# Substitutions in a nanobody designed against a Terrabacteria methyltransferase

The target is a methyltransferase from the Terrabacteria group, and its sequence may represent a single domain of that protein.

Target sequence: MNNKVCVDLIVPSVEERYNVFIPVNKKTIEIIFLLNKAINDMTDGNFLISEHLSLINADTGAIYNVDNTFLENKILNGTKLILL

Starting nanobody: QVQLQESGGGLVQAGGSLRLSCKASGIAPKFYTKTWYRQAPGKERELVALIWGDVQWPTVDSVKGRFTISRDNVQNTVYLEMNNLKPEDTAVYYCNAKYGQRADYYWGQGTQVTVSS

Predicted structure:
């Protein structure tokens, strides 16, 4: 069983889409922190690091519980996510 | 001072249409992500549609093909056109504006949409 999922990440603030591999056993709040840092690095600081971001399922509109792991939130390969 | 005012909610029969408006004051329209959310009783709030700058993101699956988000920058207003309404669309609809990734975000008070069968 893979312990990672590949997701499509939409980041409206920088008008970008990324494919990212995420460990399923990390809490969503930890993943948001790592995404914050990674995107800040990739945009040479144009994406500002924030404590106020959420992950939202782009197909259903569900706002994920940040205290759940990706596995507990049932996020699968190919899931489209919005970081907003 | 930033304010968002939703309007256009009400009672409508299934198959009907409504147009929600979110008029903003105190913010420039091009620099904020504007989002429609809805919350039905006993359920969690969910994103319905979003628009940022001139980019429209697809509506979520449950409303795809029925709801359209648009904006009028002259009036600083964002619209949600809701067609072929179903009882499951019954909810309070909220407008939200968020400036990039900053803590500056604003909510309207919500507008009730009730769809009778």
């Amino acid at each position: 069983m893979n312990n990672k999922v590949c997701v499509d990440l939409i980041v409206p603030s920088v008008e970008e889409r990324y494919n990212v591999f995420i460990p399923v056993n990390k809490k969503t709040i930890e993943i948001i922190f790592l995404l914050n840092k990674a995107i800040n690095d990739m945009t040479d600081g144009n994406f500002l690091i924030s404590e106020h971001l959420s992950l939202i399922n782009a197909d259903t509109g569900a706002i994920y519980n940040v205290d759940n792991t990706f596995l507990e939130n049932k996020i699968l390969n190919g899931t489209k996510l919005i970081l907003l | 001072q930033v304010q968002l005012q939703e309007s256009g909610g009400g009672l409508v029969q299934a198959g009907g249409s409504l147009r929600l408006s979110c008029k903003a004051s105190g913010i420039a329209p091009k620099f904020y992500t504007k989002t429609w959310y809805r919350q039905a009783p006993g359920k969690e709030r969910e994103l319905v549609a979003l628009i940022w700058g001139d980019v429209q993101w697809p509506t979520v699956d449950s409303v795809k093909g029925r709801f359209t988000i648009s904006r009028d920058n002259v009036q600083n207003t964002v619209y949600l056109e809701m067609n072929n309404l179903k009882p499951e669309d019954t909810a309070v609809y909220y407008c939200n504006a968020k400036y990039g990734q900053r803590a500056d975000y604003y909510w309207g008070q919500g507008t009730q949409v009730t769809v009778s069968s």

The target site considered here comprises helical residues P12 and S13, strand residues I10, E15, R17, I56, I82 and L84, and loop residues from N46 to I63. It offers a mixture of hydrophobic side chains, charged groups and loop backbone available for hydrogen bonding. The starting nanobody cannot be placed on the target with confidence.

All structures and effects on binding are computed predictions, and none has been tested experimentally. Residues are numbered sequentially along each chain, without an antibody numbering scheme. Every substitution is made in the binder, on the running best, and is judged against that design.

## Round 1: L50A

L50A, in CDR2, is predicted to weaken binding. Alanine removes most of a branched hydrophobic side chain, but neither version has a reliable pose, so no particular lost contact can be blamed. The starting design remains the running best.

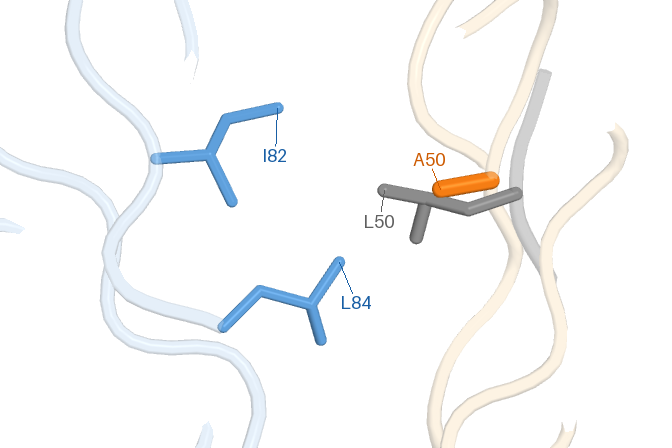
L50A with target I82 and L84; close-ups show the old side chain in gray, the new one in orange and target residues in blue. Throughout, dashed lines are the polar contacts of just the one model drawn; the text counts only contacts that most of the models share.

## Round 2: W57R/K98L

W57R/K98L ranks worse and is dropped. CDR2 exchanges an aromatic ring for a positive charge, while CDR3 exchanges a positive charge for an aliphatic group. Net charge is preserved, and no dependable contacts explain the decline.

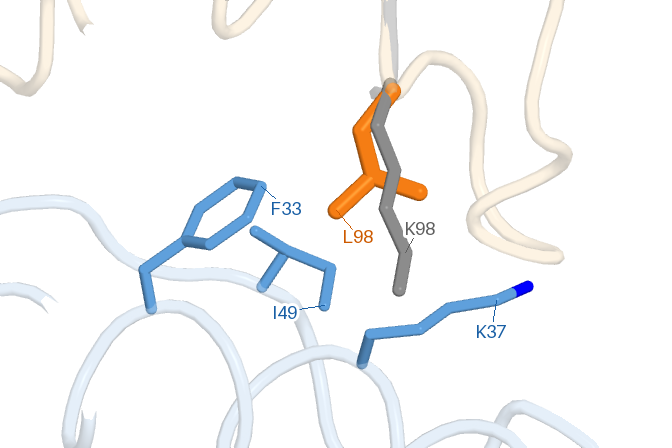
K98L with target F33, K37 and I49, the old binder superimposed on the new pose.

## Round 3: L50H/A103H

L50H/A103H is computed to be unfavorable. Polar imidazole rings replace aliphatic side chains in CDR2 and CDR3. Histidine can donate or accept hydrogen bonds, but the pose is too uncertain to identify partners, and neither substitution is kept.

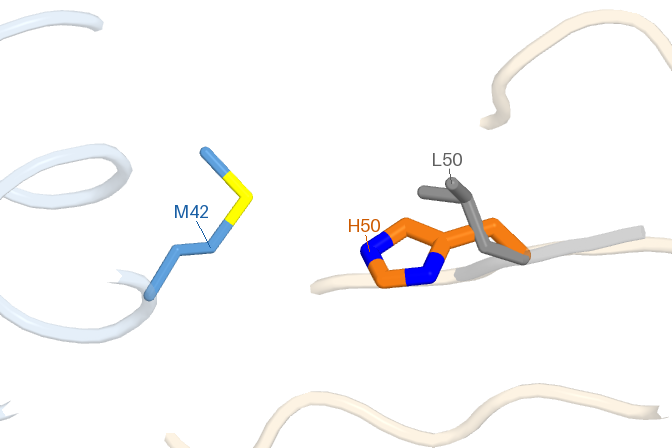
L50H with target M42, the old binder overlaid on the new pose.

## Round 4: T35A/V55F

The pair T35A/V55F is predicted to destabilize the complex and is discarded. CDR1 loses a hydroxyl group as CDR2 gains a phenyl ring. With the binder's placement unresolved, the cause remains open.

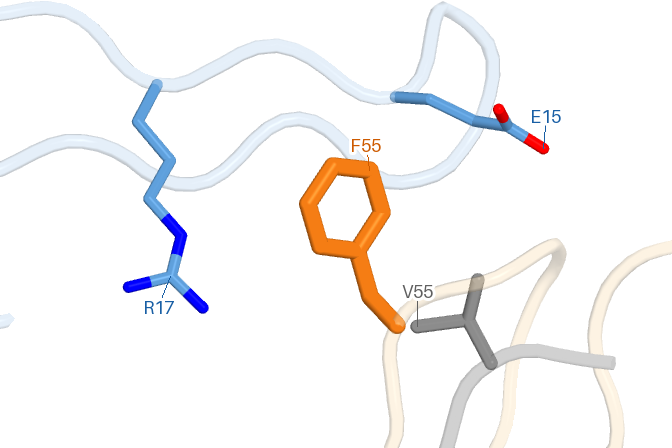
V55F with target E15 and R17.

## Round 5: L50R/R102W

With L50R/R102W, predicted binding weakens. An arginine appears in CDR2, and another gives way to tryptophan in CDR3. This redistribution of charge and hydrophobic surface yields no well-defined interface, so the starting design stands.

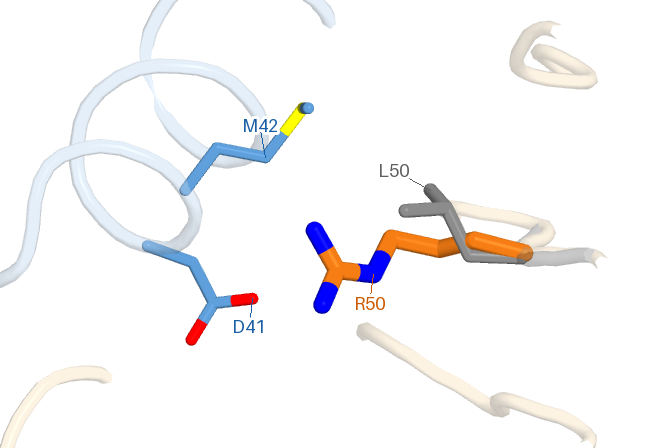
L50R with target D41 and M42, the old binder superimposed on the new pose.

## Round 6: K98M/R102Y

K98M/R102Y ranks about level with the running best and is not adopted. CDR3 loses two positive charges, with methionine retaining a flexible, unbranched chain like that of lysine. The pose stays uncertain, and the two substitutions could be individually neutral or could offset each other.

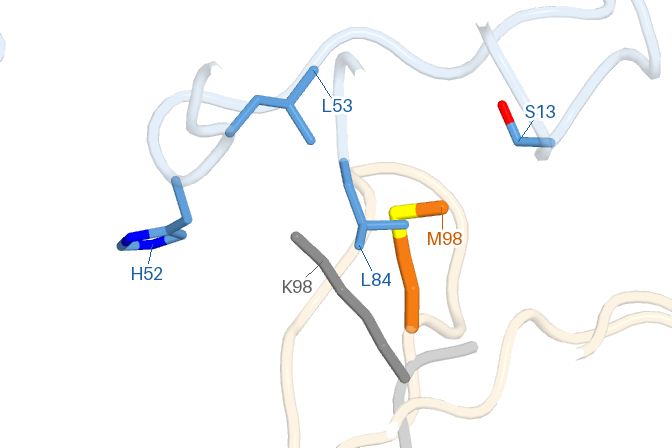
K98M with target S13, H52, L53 and L84.

## Round 7: T35L/K98L

T35L/K98L is computed to be unfavorable and is set aside. Leucines replace a polar residue in CDR1 and a charged one in CDR3, but the added hydrophobic surface does not settle the binder on the target.

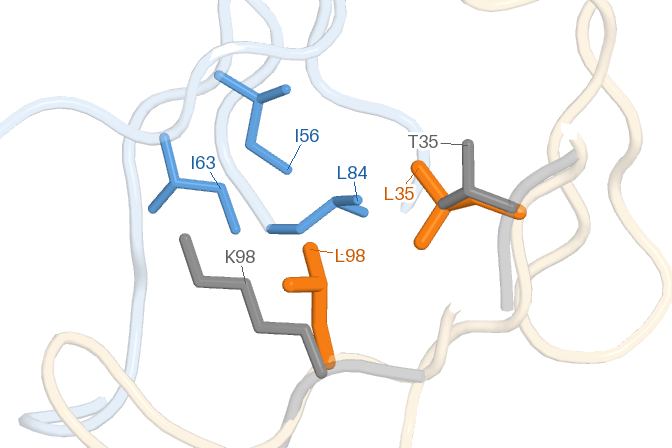
K98L and T35L with target I56, I63 and L84, the old binder overlaid on the new pose.

## Round 8: K98I

On its own, K98I ranks worse, so lysine stays. Isoleucine is shorter, uncharged and branched close to the backbone. The penalty belongs to this position, although without a trustworthy pose it cannot be assigned to any one of those properties.

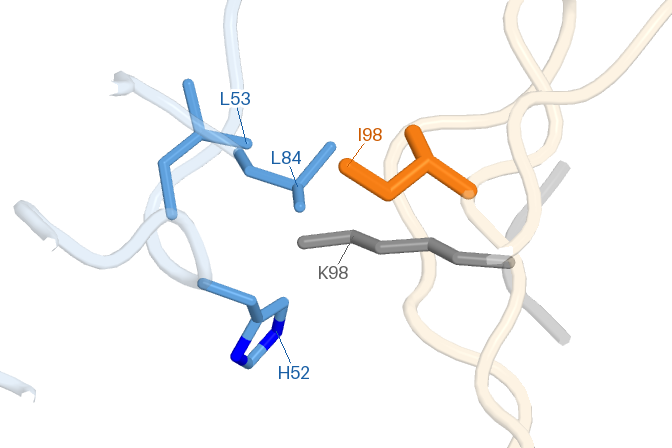
K98I with target H52, L53 and L84.

## Round 9: K98Y/A103Y

A less stable complex is predicted for K98Y/A103Y, which is not retained. Tyrosine often serves antibody interfaces by combining a broad ring with a hydroxyl group, yet these two additions to CDR3 leave the binding geometry undetermined.

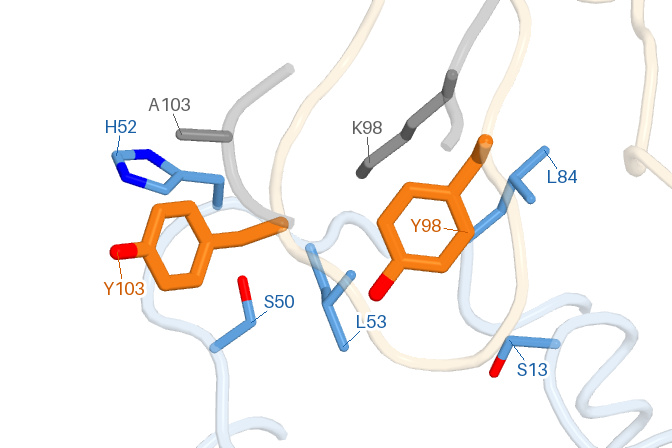
K98Y and A103Y with target S13, S50, H52, L53 and L84.

## Round 10: W52L/K98F

W52L/K98F is predicted to weaken binding. A bulky CDR2 tryptophan becomes a smaller hydrophobic residue, and the CDR3 lysine becomes aromatic. No reliable contacts distinguish their effects, and the running best is unchanged.

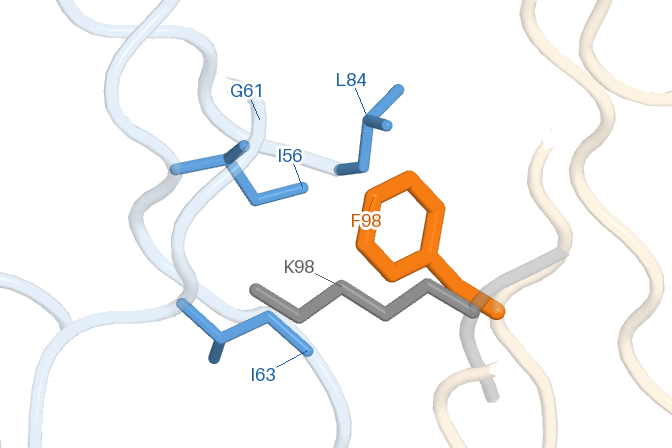
K98F with target I56, G61, I63 and L84, the old binder superimposed on the new pose.

## Round 11: T35Y/W52Q

The T35Y/W52Q variant ranks worse and is dropped. CDR1 gains an aromatic ring while CDR2 trades one for a flexible amide. The binder's orientation is again too doubtful to support a structural explanation.

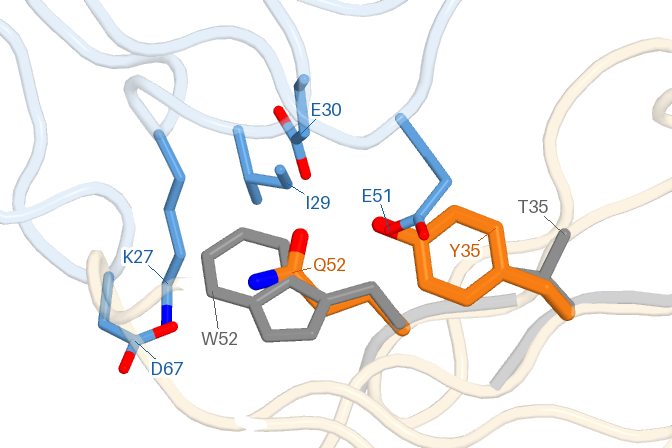
W52Q and T35Y with target K27, I29, E30, E51 and D67, the old binder overlaid on the new pose.

## Round 12: W57V

W57V is computed to be unfavorable, and tryptophan is kept. Valine preserves hydrophobic character at this CDR2 position with much less surface. The large indole may therefore be useful, though neither design has contacts firm enough to show how.

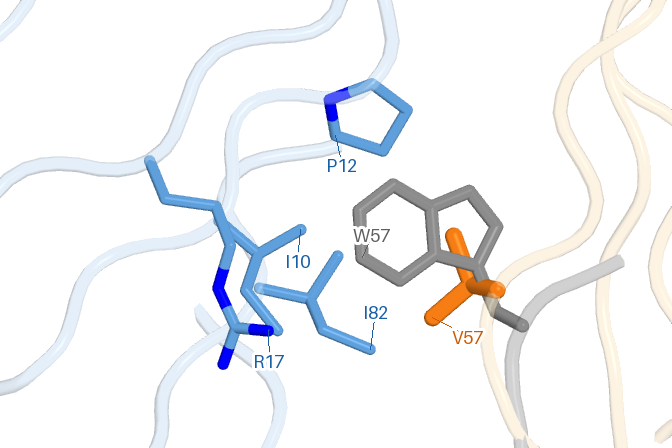
W57V with target I10, P12, R17 and I82.

## Round 13: T35M/W57F

T35M/W57F is predicted to destabilize the complex. Binder position 57 remains aromatic with a smaller ring, and position 35 becomes longer and less polar. Either could be responsible, as the pose is unresolved. The starting design is still the running best.

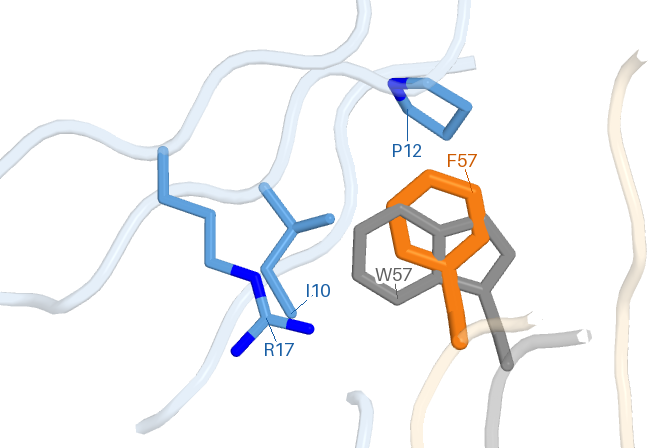
W57F with target I10, P12 and R17.

## Round 14: W52T/G100Q

W52T/G100Q is predicted to strengthen binding greatly and becomes the running best. Where no contacts could be trusted before, the binder now has a defined pose. In CDR2, T52 rests against target P12 and E15 and forms a hydrogen bond with E15. In CDR3, Q100 lies against target S13 and F47 and hydrogen-bonds to the backbone of target L48.

Threonine plausibly suits its position by offering a methyl group to a proline and a hydroxyl to a carboxylate. Glutamine gives CDR3 a side chain able to reach the target loop, which glycine lacks. Neither substitution is tested alone, so the gain belongs to the pair.

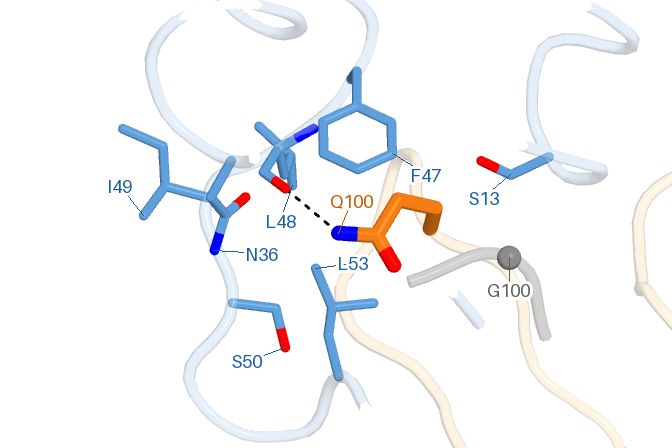
G100Q with target S13, N36, F47, L48, I49, S50 and L53.

## Round 15: G53R

G53R ranks better and is carried forward. The CDR2 glycine only grazes target E15, whereas R53 makes a backbone hydrogen bond to it. Binder D54 and V55 also gain backbone hydrogen bonds to E15.

Because these bonds come from the main chain, the benefit may reflect a loop conformation that cups the glutamate, more than the charge of arginine itself. There are two apparent costs: binder W57 loses contact with target P12, and binder D54 now sits near the like charge of target E15.

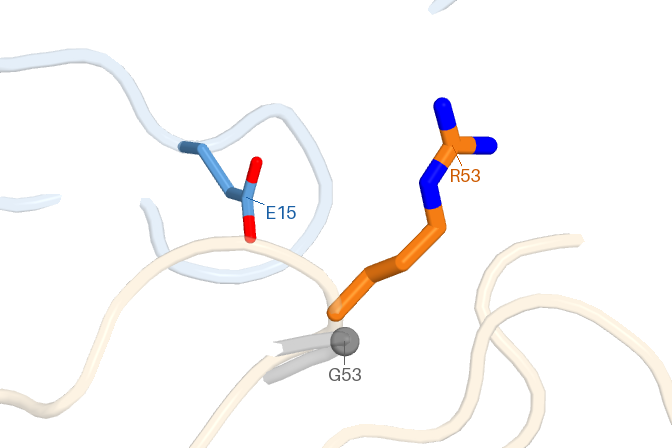
G53R with target E15.

## Round 16: T33S/Y105S

Predicted binding is essentially unchanged by T33S/Y105S, which is not adopted. In CDR1, T33 sits against target L84, which the smaller serine scarcely reaches. In CDR3, Y105 only brushes target H52, and S105 has no persistent contact. Binder Y32 meanwhile gains contact with target S13, perhaps compensating for these modest losses.

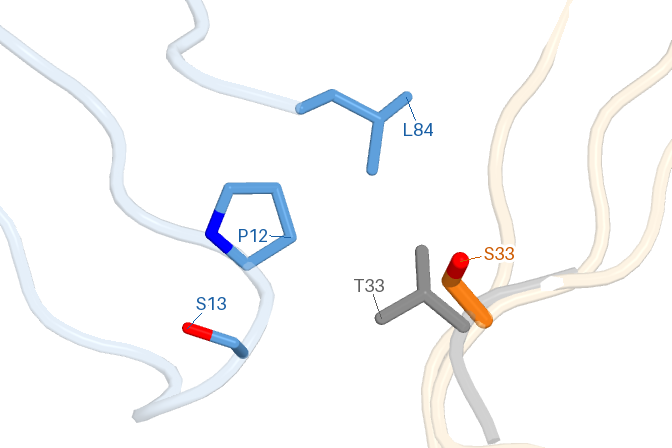
T33S with target P12, S13 and L84.

## Round 17: D54R/Q101R

D54R/Q101R is predicted to stabilize the complex and becomes the running best. Binder position 54 keeps its backbone hydrogen bond to target E15, and the close approach of two negative charges is replaced by a salt bridge. In CDR3, Q101 leans on target L48, whereas R101 lies against target N46 and hydrogen-bonds to it.

Elsewhere, binder Q100 adds a hydrogen bond between its own backbone and that of target L48, and binder Y105 settles against target H52. Binder W57 loses contact with target R17. Charge reversal beside E15 is an appealing explanation, but the added CDR3 contacts may also contribute, and the round does not separate them.

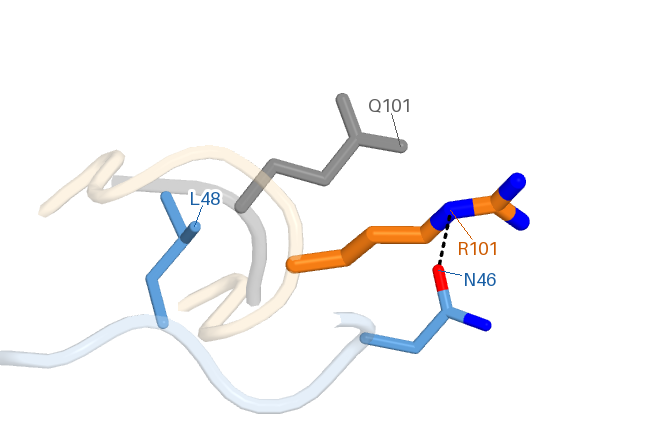
Q101R with target N46 and L48.

## Round 18: A103L

A103L is computed to be roughly neutral, so alanine stays. This CDR3 residue makes only marginal contact with target L48, and leucine extends far enough to pack against it. The contacts do not explain why this hydrophobic pairing brings no clear gain.

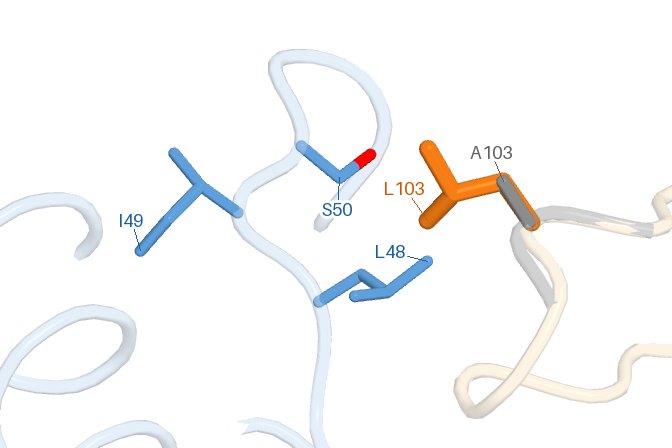
A103L with target L48, I49 and S50.

## Round 19: T33Y/R101S

T33Y/R101S ranks worse and is discarded. Binder Y33 retains the contact of threonine with target L84 and also reaches target P12. Binder S101, however, has no lasting contact, giving up both the hydrogen bond and the packing of arginine with target N46.

Binder Y32 and W57 gain contacts with target S13 and R17, respectively. Against this, binder V55 no longer lies against target E15, and binder K98 loses its contact with target L84 and its hydrogen bond to the backbone of target H52. The losses appear to outweigh the gains, whether they stem from shortening residue 101, accommodating the tyrosine, or both.

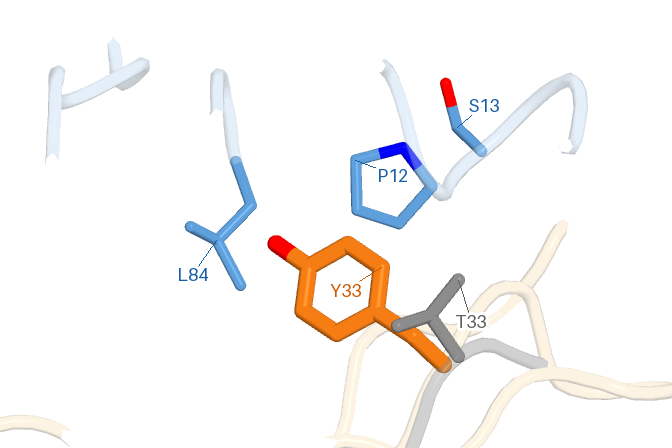
T33Y with target P12, S13 and L84.

## The design carrying W52T/G53R/D54R/G100Q/Q101R

The best design overall is that of round 17, which also carries the substitutions of rounds 14 and 15. It ranks far better than the starting nanobody, and its interface is predicted with confidence.

Final nanobody: QVQLQESGGGLVQAGGSLRLSCKASGIAPKFYTKTWYRQAPGKERELVALITRRVQWPTVDSVKGRFTISRDNVQNTVYLEMNNLKPEDTAVYYCNAKYQRRADYYWGQGTQVTVSS

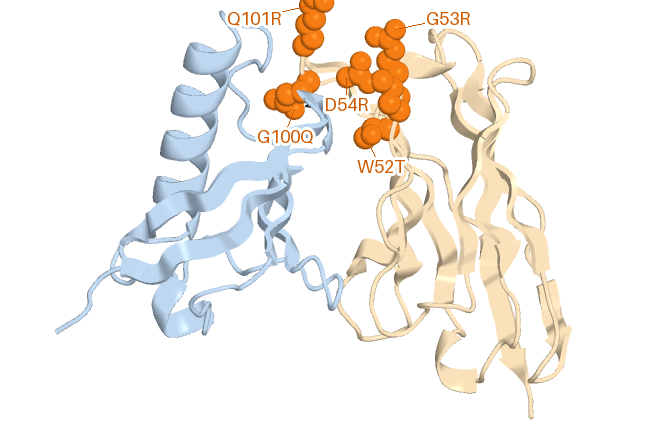
The whole final complex, with the target in pale blue, the binder in pale orange and side chains that differ from the start as orange spheres.

## What the target wants from a binder

The predictions favor a binder that holds target E15 with CDR2 and the target N46–L48 loop with CDR3. In CDR2, the preferred arrangement has a small hydroxyl-bearing residue at position 52, arginine in place of glycine at 53 and a positive side chain at 54, with the backbones of 53 and 54 hydrogen-bonded to the glutamate. In CDR3, it has long polar side chains: glutamine at 100 for target F47 and the L48 backbone, and arginine at 101 for target N46. Of these substitutions, only G53R is assessed alone.

Unchanged binder residues supply much of the nonpolar contact. T33 and K98 meet target L84, L50 meets target P12, W57 meets target I10, and Y105 meets target H52. The binder framework also participates, with Y37 against target I63, L47 against target I56 and G61, and V60 and D61 beside target D59.

The predictions argue against L50A, W57V and K98I, each unfavorable alone in the starting design, and no pair that places a hydrophobic or aromatic residue at binder position 98 improves the ranking. Paired substitutions suggest avoiding an acidic residue at binder position 54, and avoiding a bulky residue at 33 combined with a short one at 101. Extra hydrophobic bulk at 103 makes little difference. Overall, the predictions favor keeping the existing nonpolar contacts while adding hydrogen bonds to target E15, N46 and L48 and a complementary charge beside the glutamate.